User: The target is a histone acetyltransferase Rv0428c-like SH3 domain-containing protein from Micrococcaceae.

Target sequence: MLNIDDLRPGDRVVLRYRLDQPAPTGHGETLTDALGEIVTVTETSVSVQTRREVVTVKRSRITHAKRVPPPPPRRARRPQQQ

Starting nanobody, numbered sequentially along its chain: QVQLQESGGGLVQPGSSLRLSCAASGFDFLEYDMHWVRQAPGKGPEWVSSINWDGGKINYATSVKGRFSISRDNPSKTLYLQMNSLRPEDSAVYYCAANSVYRFYYSRLEFDYRGQGTQVTVSS

Folding the sequences together gives this model.
């Protein structure tokens, strides 16, 4: 697990953070994860390029962070050709 | 499917050494951090040691630090625990366990997969 002060652009990470409001299905405090490459770090926020979008997270809401390896290549498995 | 198969346990005298092995199959070994957990009779499980997917981060319980050494061989998908200077209180079933590098866990005793265990008994 990384100290959040050690996060740098170019790091591939998973971040866990608190949402401002419960998820739409809706009970209690909700933690969620963003997996991807850090693109921006400011004094107050970290932005992560996920598969779908850039997710910007306030540093104060980040509860866990770690560097992760790249995903394995999917082309090595033929049964999922679609 | 997923298998974690521990081996190398046995009955030894205090001060002896043992090396445990855990053979992994059915998942991408490089996507998992690996752990050793032990459970003595009549006690709850105790986390012993962990090693990250690339071997770059290793942790030990204070009770074993300096005596035990964890390692992994990624090409052969095998996890090891070298146990030196064994004591009677190290007697337990030792389990190999695996956690995805992509998940966070709230407890040192939460695992995606756990093996069946190998018995270590240290007695005179």
């Amino acid at each position: 697990m990384l100290n959040i002060d050690d996060l740098r652009p170019g790091d591939r990470v998973v971040l866990r953070y608190r949402l401002d409001q419960p998820a739409p299905t809706g009970h209690g405090e909700t933690l969620t994860d963003a997996l991807g490459e850090i693109v921006t770090v400011t004094e107050t926020s970290v932005s992560v390029q996920t598969r779908r979008e850039v997710v910007t997270v306030k540093r104060s809401r980040i509860t866990h962070a770690k560097r992760v390896p790249p995903p394995p290549p999917r082309r090595a498995r033929r049964p999922q050709q679609q | 499917q997923v298998q974690l198969q521990e081996s190398g346990g046995g009955l030894v005298q205090p001060g002896s050494s043992l090396r445990l092995s855990c053979a992994a199959s059915g998942f991408d070994f490089l996507e998992y951090d690996m752990h050793w957990v032990r459970q003595a009779p009549g006690k709850g499980p105790e986390w012993v040691s962990s090693i990250n997917w690339d071997g770059g981060k290793i942790n030990y319980a204070t009770s074993v630090k300096g005596r035990f050494s964890i390692s992994r061989d990624n090409p052969s998908k095998t996890l090891y625990l070298q146990m030196n200077s064994l004591r009677p209180e190290d007697s337990a079933v030792y389990y190999c366990a695996a956690n995805s590098v992509y998940r966070f866990y709230y407890s040192r005793l939460e695992f995606d997969y756990r093996g069946q265990g190998t018995q270590v008994t240290v007695s005179s």

All structures and binding effects here are computed rather than measured.

The first candidate is R103E. In the binder's CDR3, Arg103 makes a backbone hydrogen bond to target Lys66. Is the variant a stronger binder?

Advisor: No, it is predicted to be weaker, and it cannot be placed reliably on the target. Glutamate has the same backbone, so the charge reversal may be responsible, though the contacts do not show how.

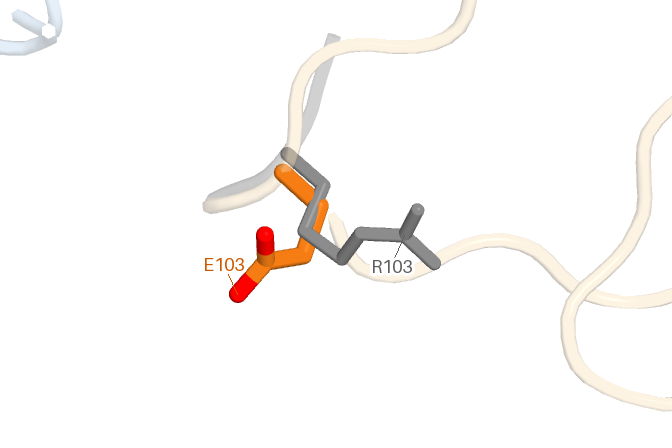
R103E laid onto the earlier pose, with the old side chain gray and the new one orange; target residues, blue elsewhere, are too distant to appear. In every panel, a dashed line is a polar contact in that particular model; the text goes by what most predictions agree on, which may be fewer bonds.

User: Binder Val101 in CDR3 rests against target Pro69 and has a backbone hydrogen bond to Lys66. How does V101Q affect recognition?

Advisor: Predicted recognition suffers, and no dependable binding arrangement emerges. A longer, polar glutamine probably fits this spot less well than compact valine.

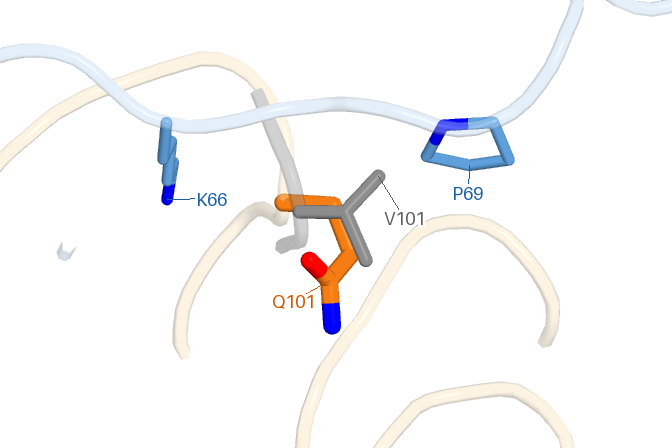
V101Q beside target Lys66 and Pro69.

User: In CDR1, binder Glu31 touches target Pro72. Any binding penalty from E31Y?

Advisor: None; it is a predicted bonus, and this candidate becomes the current lead. Tyr31 lies against target Pro69 and Pro72 and hydrogen-bonds to the Pro70 backbone. Binder Trp53 gains contact with target Val68 and a hydrogen bond to the Arg67 backbone, while binder Ser100 gains a backbone hydrogen bond to target Lys66. Aromatic rings stack well on prolines, which likely explains why tyrosine suits this loop.

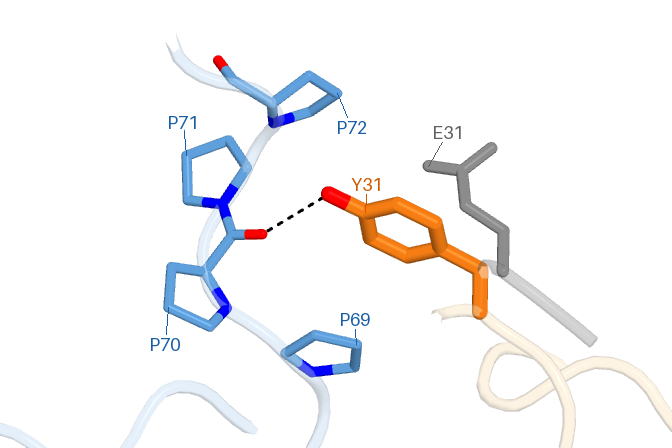
E31Y beside target Pro69, Pro70, Pro71 and Pro72.

User: Binder Tyr102 in CDR3 sits against target Leu35 and Val68. Is Y102N a favourable change?

Advisor: No, it is predicted to be unfavourable, and the binder's placement becomes uncertain. Small, polar asparagine probably cannot cover those hydrophobic side chains as tyrosine does.

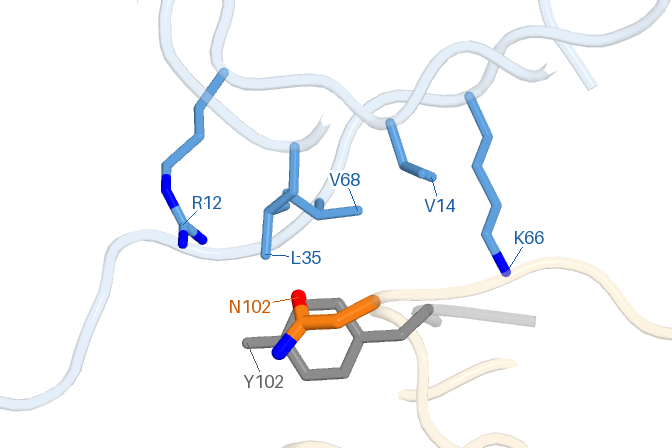
Y102N with target Arg12, Val14, Leu35, Lys66 and Val68.

User: Binder Leu30 in CDR1 only grazes target Pro69. Does L30V make it bind better?

Advisor: No, it is expected to bind worse. Val30 still just brushes Pro69, and binder Tyr106 even gains a hydrogen bond to target Arg16, so the contacts do not explain the decline.

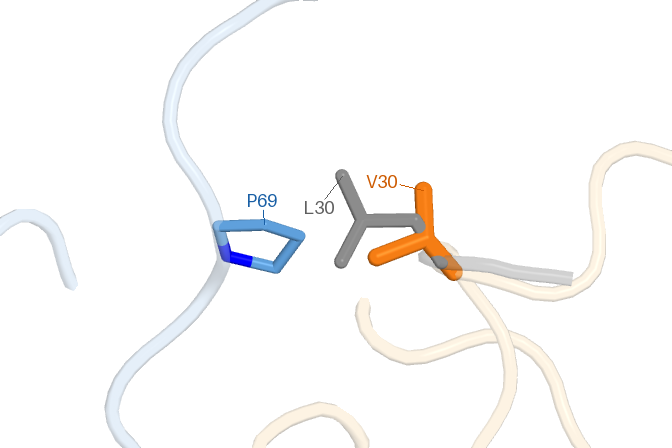
L30V near target Pro69.

User: Binder Phe104 in CDR3 contacts Val14, Arg16, His64, Ala65 and Lys66 on the target's strands. Is the F104N variant a stronger binder?

Advisor: No, it is predicted to be much weaker, with no trustworthy bound structure. The phenyl ring seems to bridge these strands with a broad nonpolar face that asparagine lacks.

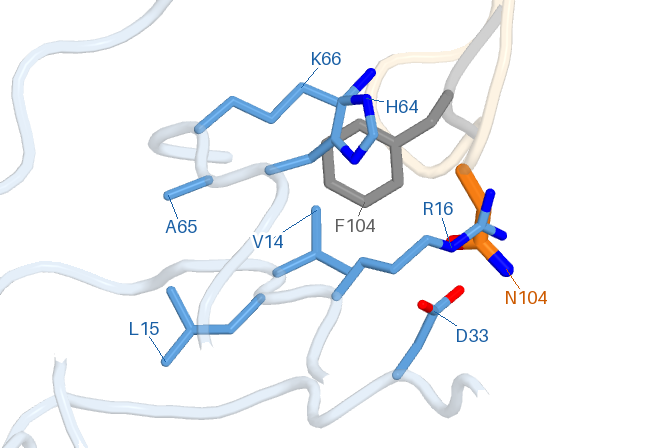
F104N laid onto the earlier pose, among target residues including Val14, Arg16 and His64.

User: In the current lead, binder Val101 touches target Val68 and Pro69 and keeps its backbone bond to Lys66. What does V101I do to recognition?

Advisor: Recognition suffers in the prediction, and the binding position is left unclear. Isoleucine stays hydrophobic and adds just one carbon. Taken with glutamine, that suggests there is little room beyond valine.

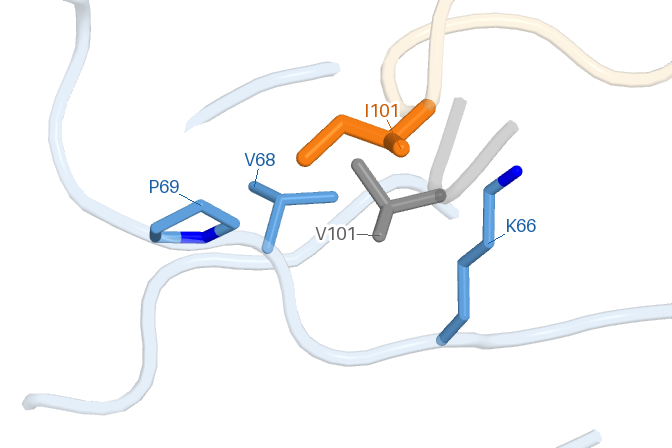
V101I beside target Lys66, Val68 and Pro69.

User: Y102V replaces the binder tyrosine lying against target Leu35 and Val68. Any binding penalty?

Advisor: Yes, a predicted penalty. Val102 still touches both, but binder Tyr31 loses its hydrogen bond to target Pro70, and binder Trp53 loses its bond to target Arg67 and its contact with Val68. The full tyrosine may help position the binder so that its other loops engage.

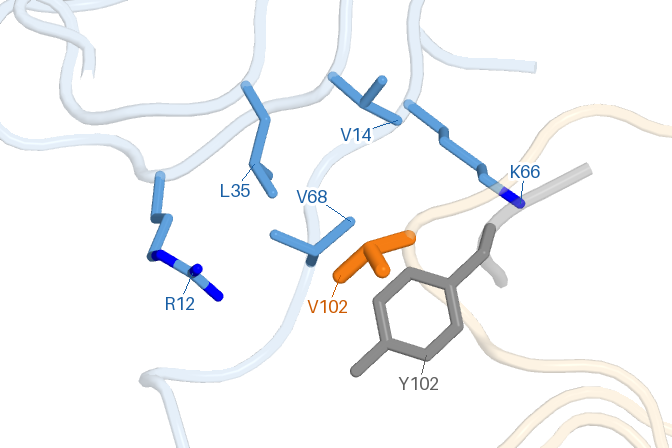
Y102V with target Arg12, Val14, Leu35, Lys66 and Val68.

User: F104H puts a different ring where binder Phe104 spans the target's strands. Is that favourable for binding?

Advisor: No, the prediction is strongly unfavourable, and no convincing complex forms. Histidine is smaller and more polar, so aromatic character alone appears insufficient.

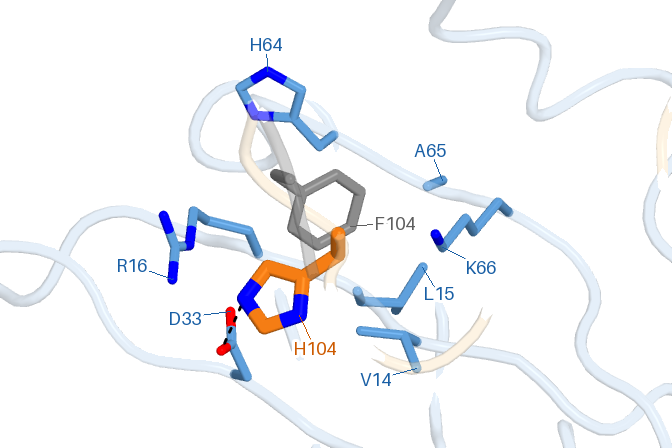
F104H among target residues including Val14, Arg16, His64 and Lys66.

User: Binder Lys57 in CDR2 hardly reaches target Met1 and Leu2. Does K57E improve binding?

Advisor: Yes, predicted binding goes up, and the current lead now carries E31Y/K57E. Glu57 rests against target Met1 and hydrogen-bonds to its backbone, and binder Asp33 gains a salt bridge with target Lys66. A negative side chain plausibly suits the positive amino terminus better than lysine does. If this sequence is one domain of a longer protein, however, that free terminus may not exist there.

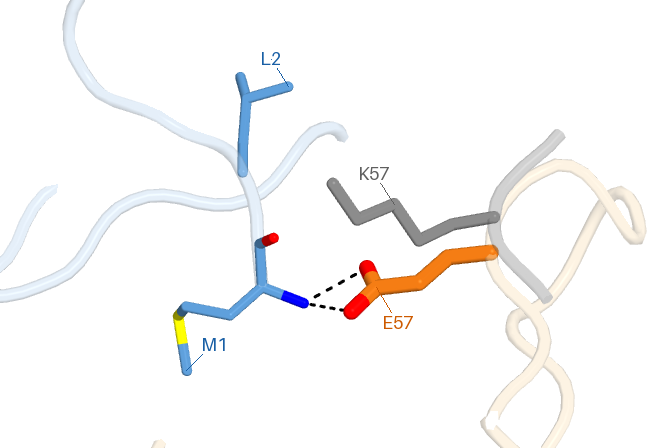
K57E beside target Met1 and Leu2.

User: Y102F removes only the hydroxyl from binder Tyr102, which contacts target Leu35 and Val68. Is this variant stronger?

Advisor: No, it is computed to be a weaker binder. Phe102 keeps both contacts, but binder Ser100 loses its backbone bond to target Lys66. The hydroxyl seems to matter, although the contacts reveal no partner for it.

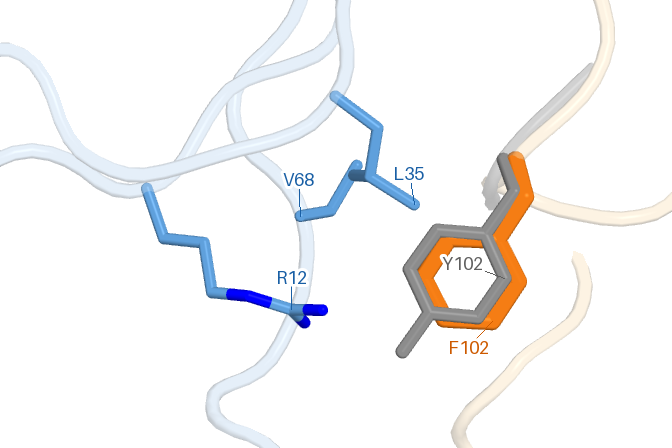
Y102F with target Arg12, Leu35 and Val68.

User: Binder Phe104 now touches target Met1 and target Asp33 as well as its earlier partners. How does F104V affect recognition?

Advisor: Modelled recognition suffers badly. Val104 reaches only target Arg16 and His64. Valine is hydrophobic but probably too short to span the patch.

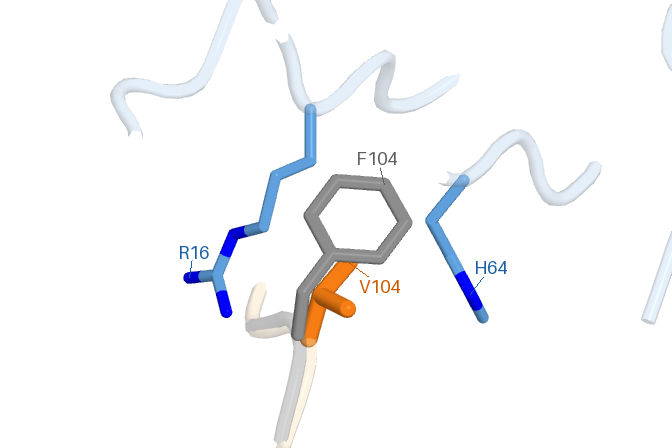
F104V with the old binder laid onto the new pose, beside target Arg16 and His64.

User: Y31E restores the starting glutamate where binder Tyr31 touches target Pro69 and Pro72 and bonds to the Pro70 backbone. Any penalty?

Advisor: Yes, a large predicted penalty, and the binder has no reliable placement. Even with Glu57 present, the design appears to depend on tyrosine meeting the prolines.

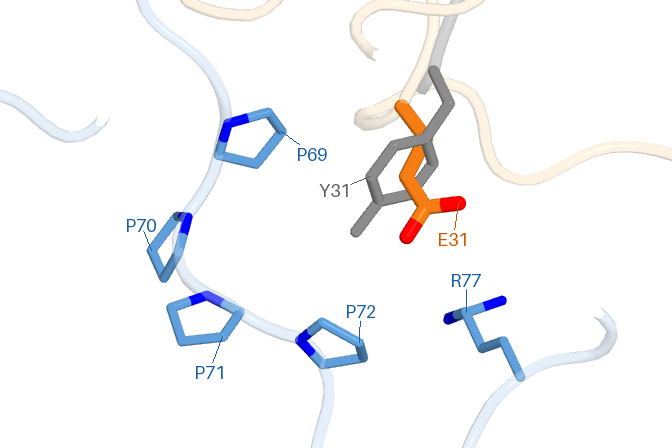
Y31E with target Pro69 to Pro72 and Arg77.

User: Binder Tyr106 in CDR3 has no consistent target contact in the current lead. Is Y106D a favourable change?

Advisor: Yes, it is predicted to be favourable, and it joins E31Y/K57E in the current lead. Asp106 makes no lasting contact either, so direct interactions do not explain the gain. Extra negative charge near an arginine-rich target might help.

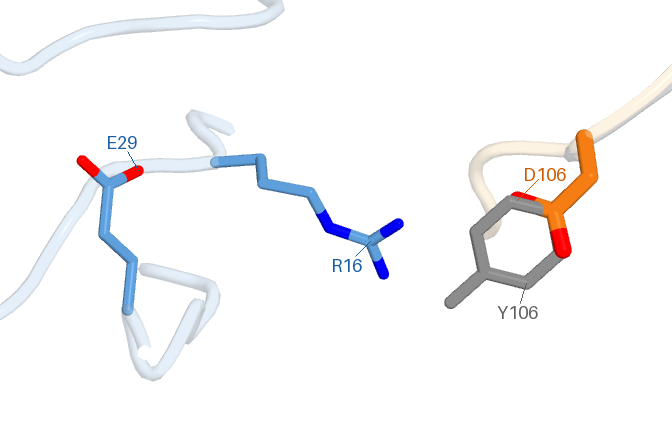
Y106D with target Arg16 and Glu29.

User: In this lead, binder Phe104 covers target Val14, Leu15, Arg16, Asp33, His64, Ala65 and Lys66. Does F104N improve binding here?

Advisor: No, it is again expected to bind much worse. Asn104 hydrogen-bonds to the target Val14 backbone but touches only Val14, Arg16 and His64, and binder Val101 loses contact with target Val68. The new bond apparently cannot repay the lost ring packing.

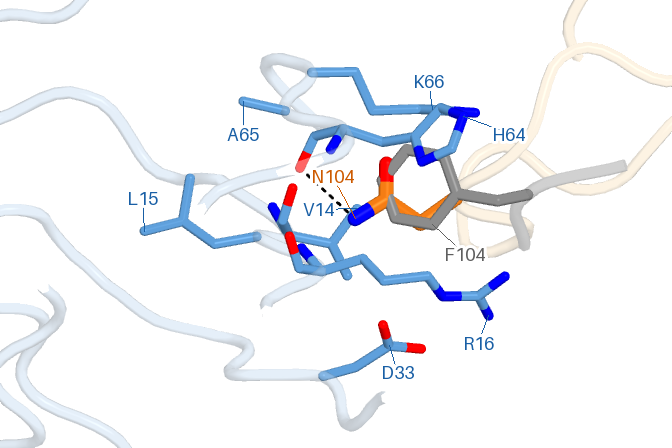
F104N among target residues including Val14, Leu15, Arg16 and His64.

User: Binder Asp54 in CDR2 forms a salt bridge with target Arg67. Is the D54S variant a stronger binder?

Advisor: No, it is predicted to be weaker. Ser54 finds no stable partner, binder Glu57 stops packing against target Met1, and binder Ser100 loses its bond to target Lys66. Neutral serine cannot replace the charge pair, which may also steady the surrounding contacts.

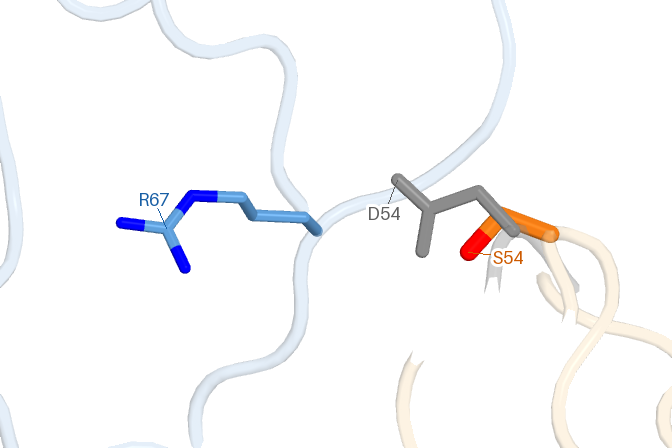
D54S beside target Arg67.

User: Which candidate ranks best overall?

Advisor: The one carrying E31Y/K57E/Y106D. It is predicted to bind far better than the start, with moderate confidence in its interface.

Its sequence is: QVQLQESGGGLVQPGSSLRLSCAASGFDFLYYDMHWVRQAPGKGPEWVSSINWDGGEINYATSVKGRFSISRDNPSKTLYLQMNSLRPEDSAVYYCAANSVYRFYDSRLEFDYRGQGTQVTVSS

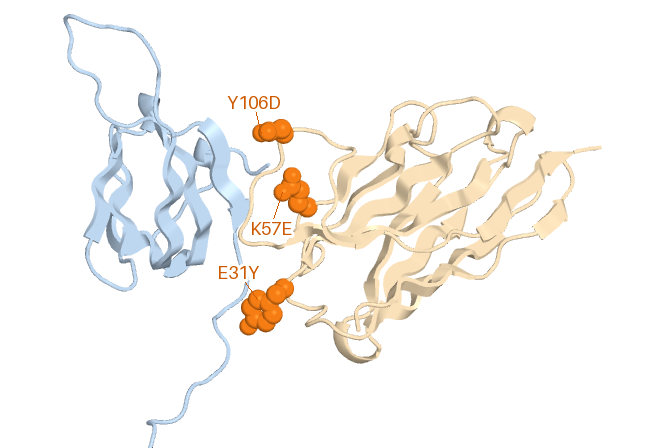
The whole final complex, with the target pale blue, the binder pale orange and side chains that differ from the start as orange spheres.

User: What does this target want from a binder?

Advisor: The predictions favour aromatic packing supported by acidic residues. On the binder, position 104 needs phenylalanine's broad nonpolar ring across the target's strands, and position 31 needs tyrosine against the proline-rich loop. Position 102 does best as tyrosine over target Leu35 and Val68, and position 101 as compact valine. Binder Trp53 lies along target Arg67 to Pro70, though no candidate tests it.

Binder Ser100, Val101 and Arg103 make backbone hydrogen bonds to target Lys66. Binder Asp33, Asp54 and Glu57 meet target Lys66, Arg67 and Met1 respectively, and aspartate is preferred to tyrosine at binder position 106.

The predictions argue most strongly against a smaller or more polar side chain at 104 and against glutamate at 31. They also discourage enlarging the binder's Val101, trimming Tyr102 or Leu30, and neutralising Asp54. Negative charge is favoured only in particular places: at 103, arginine fares better than glutamate.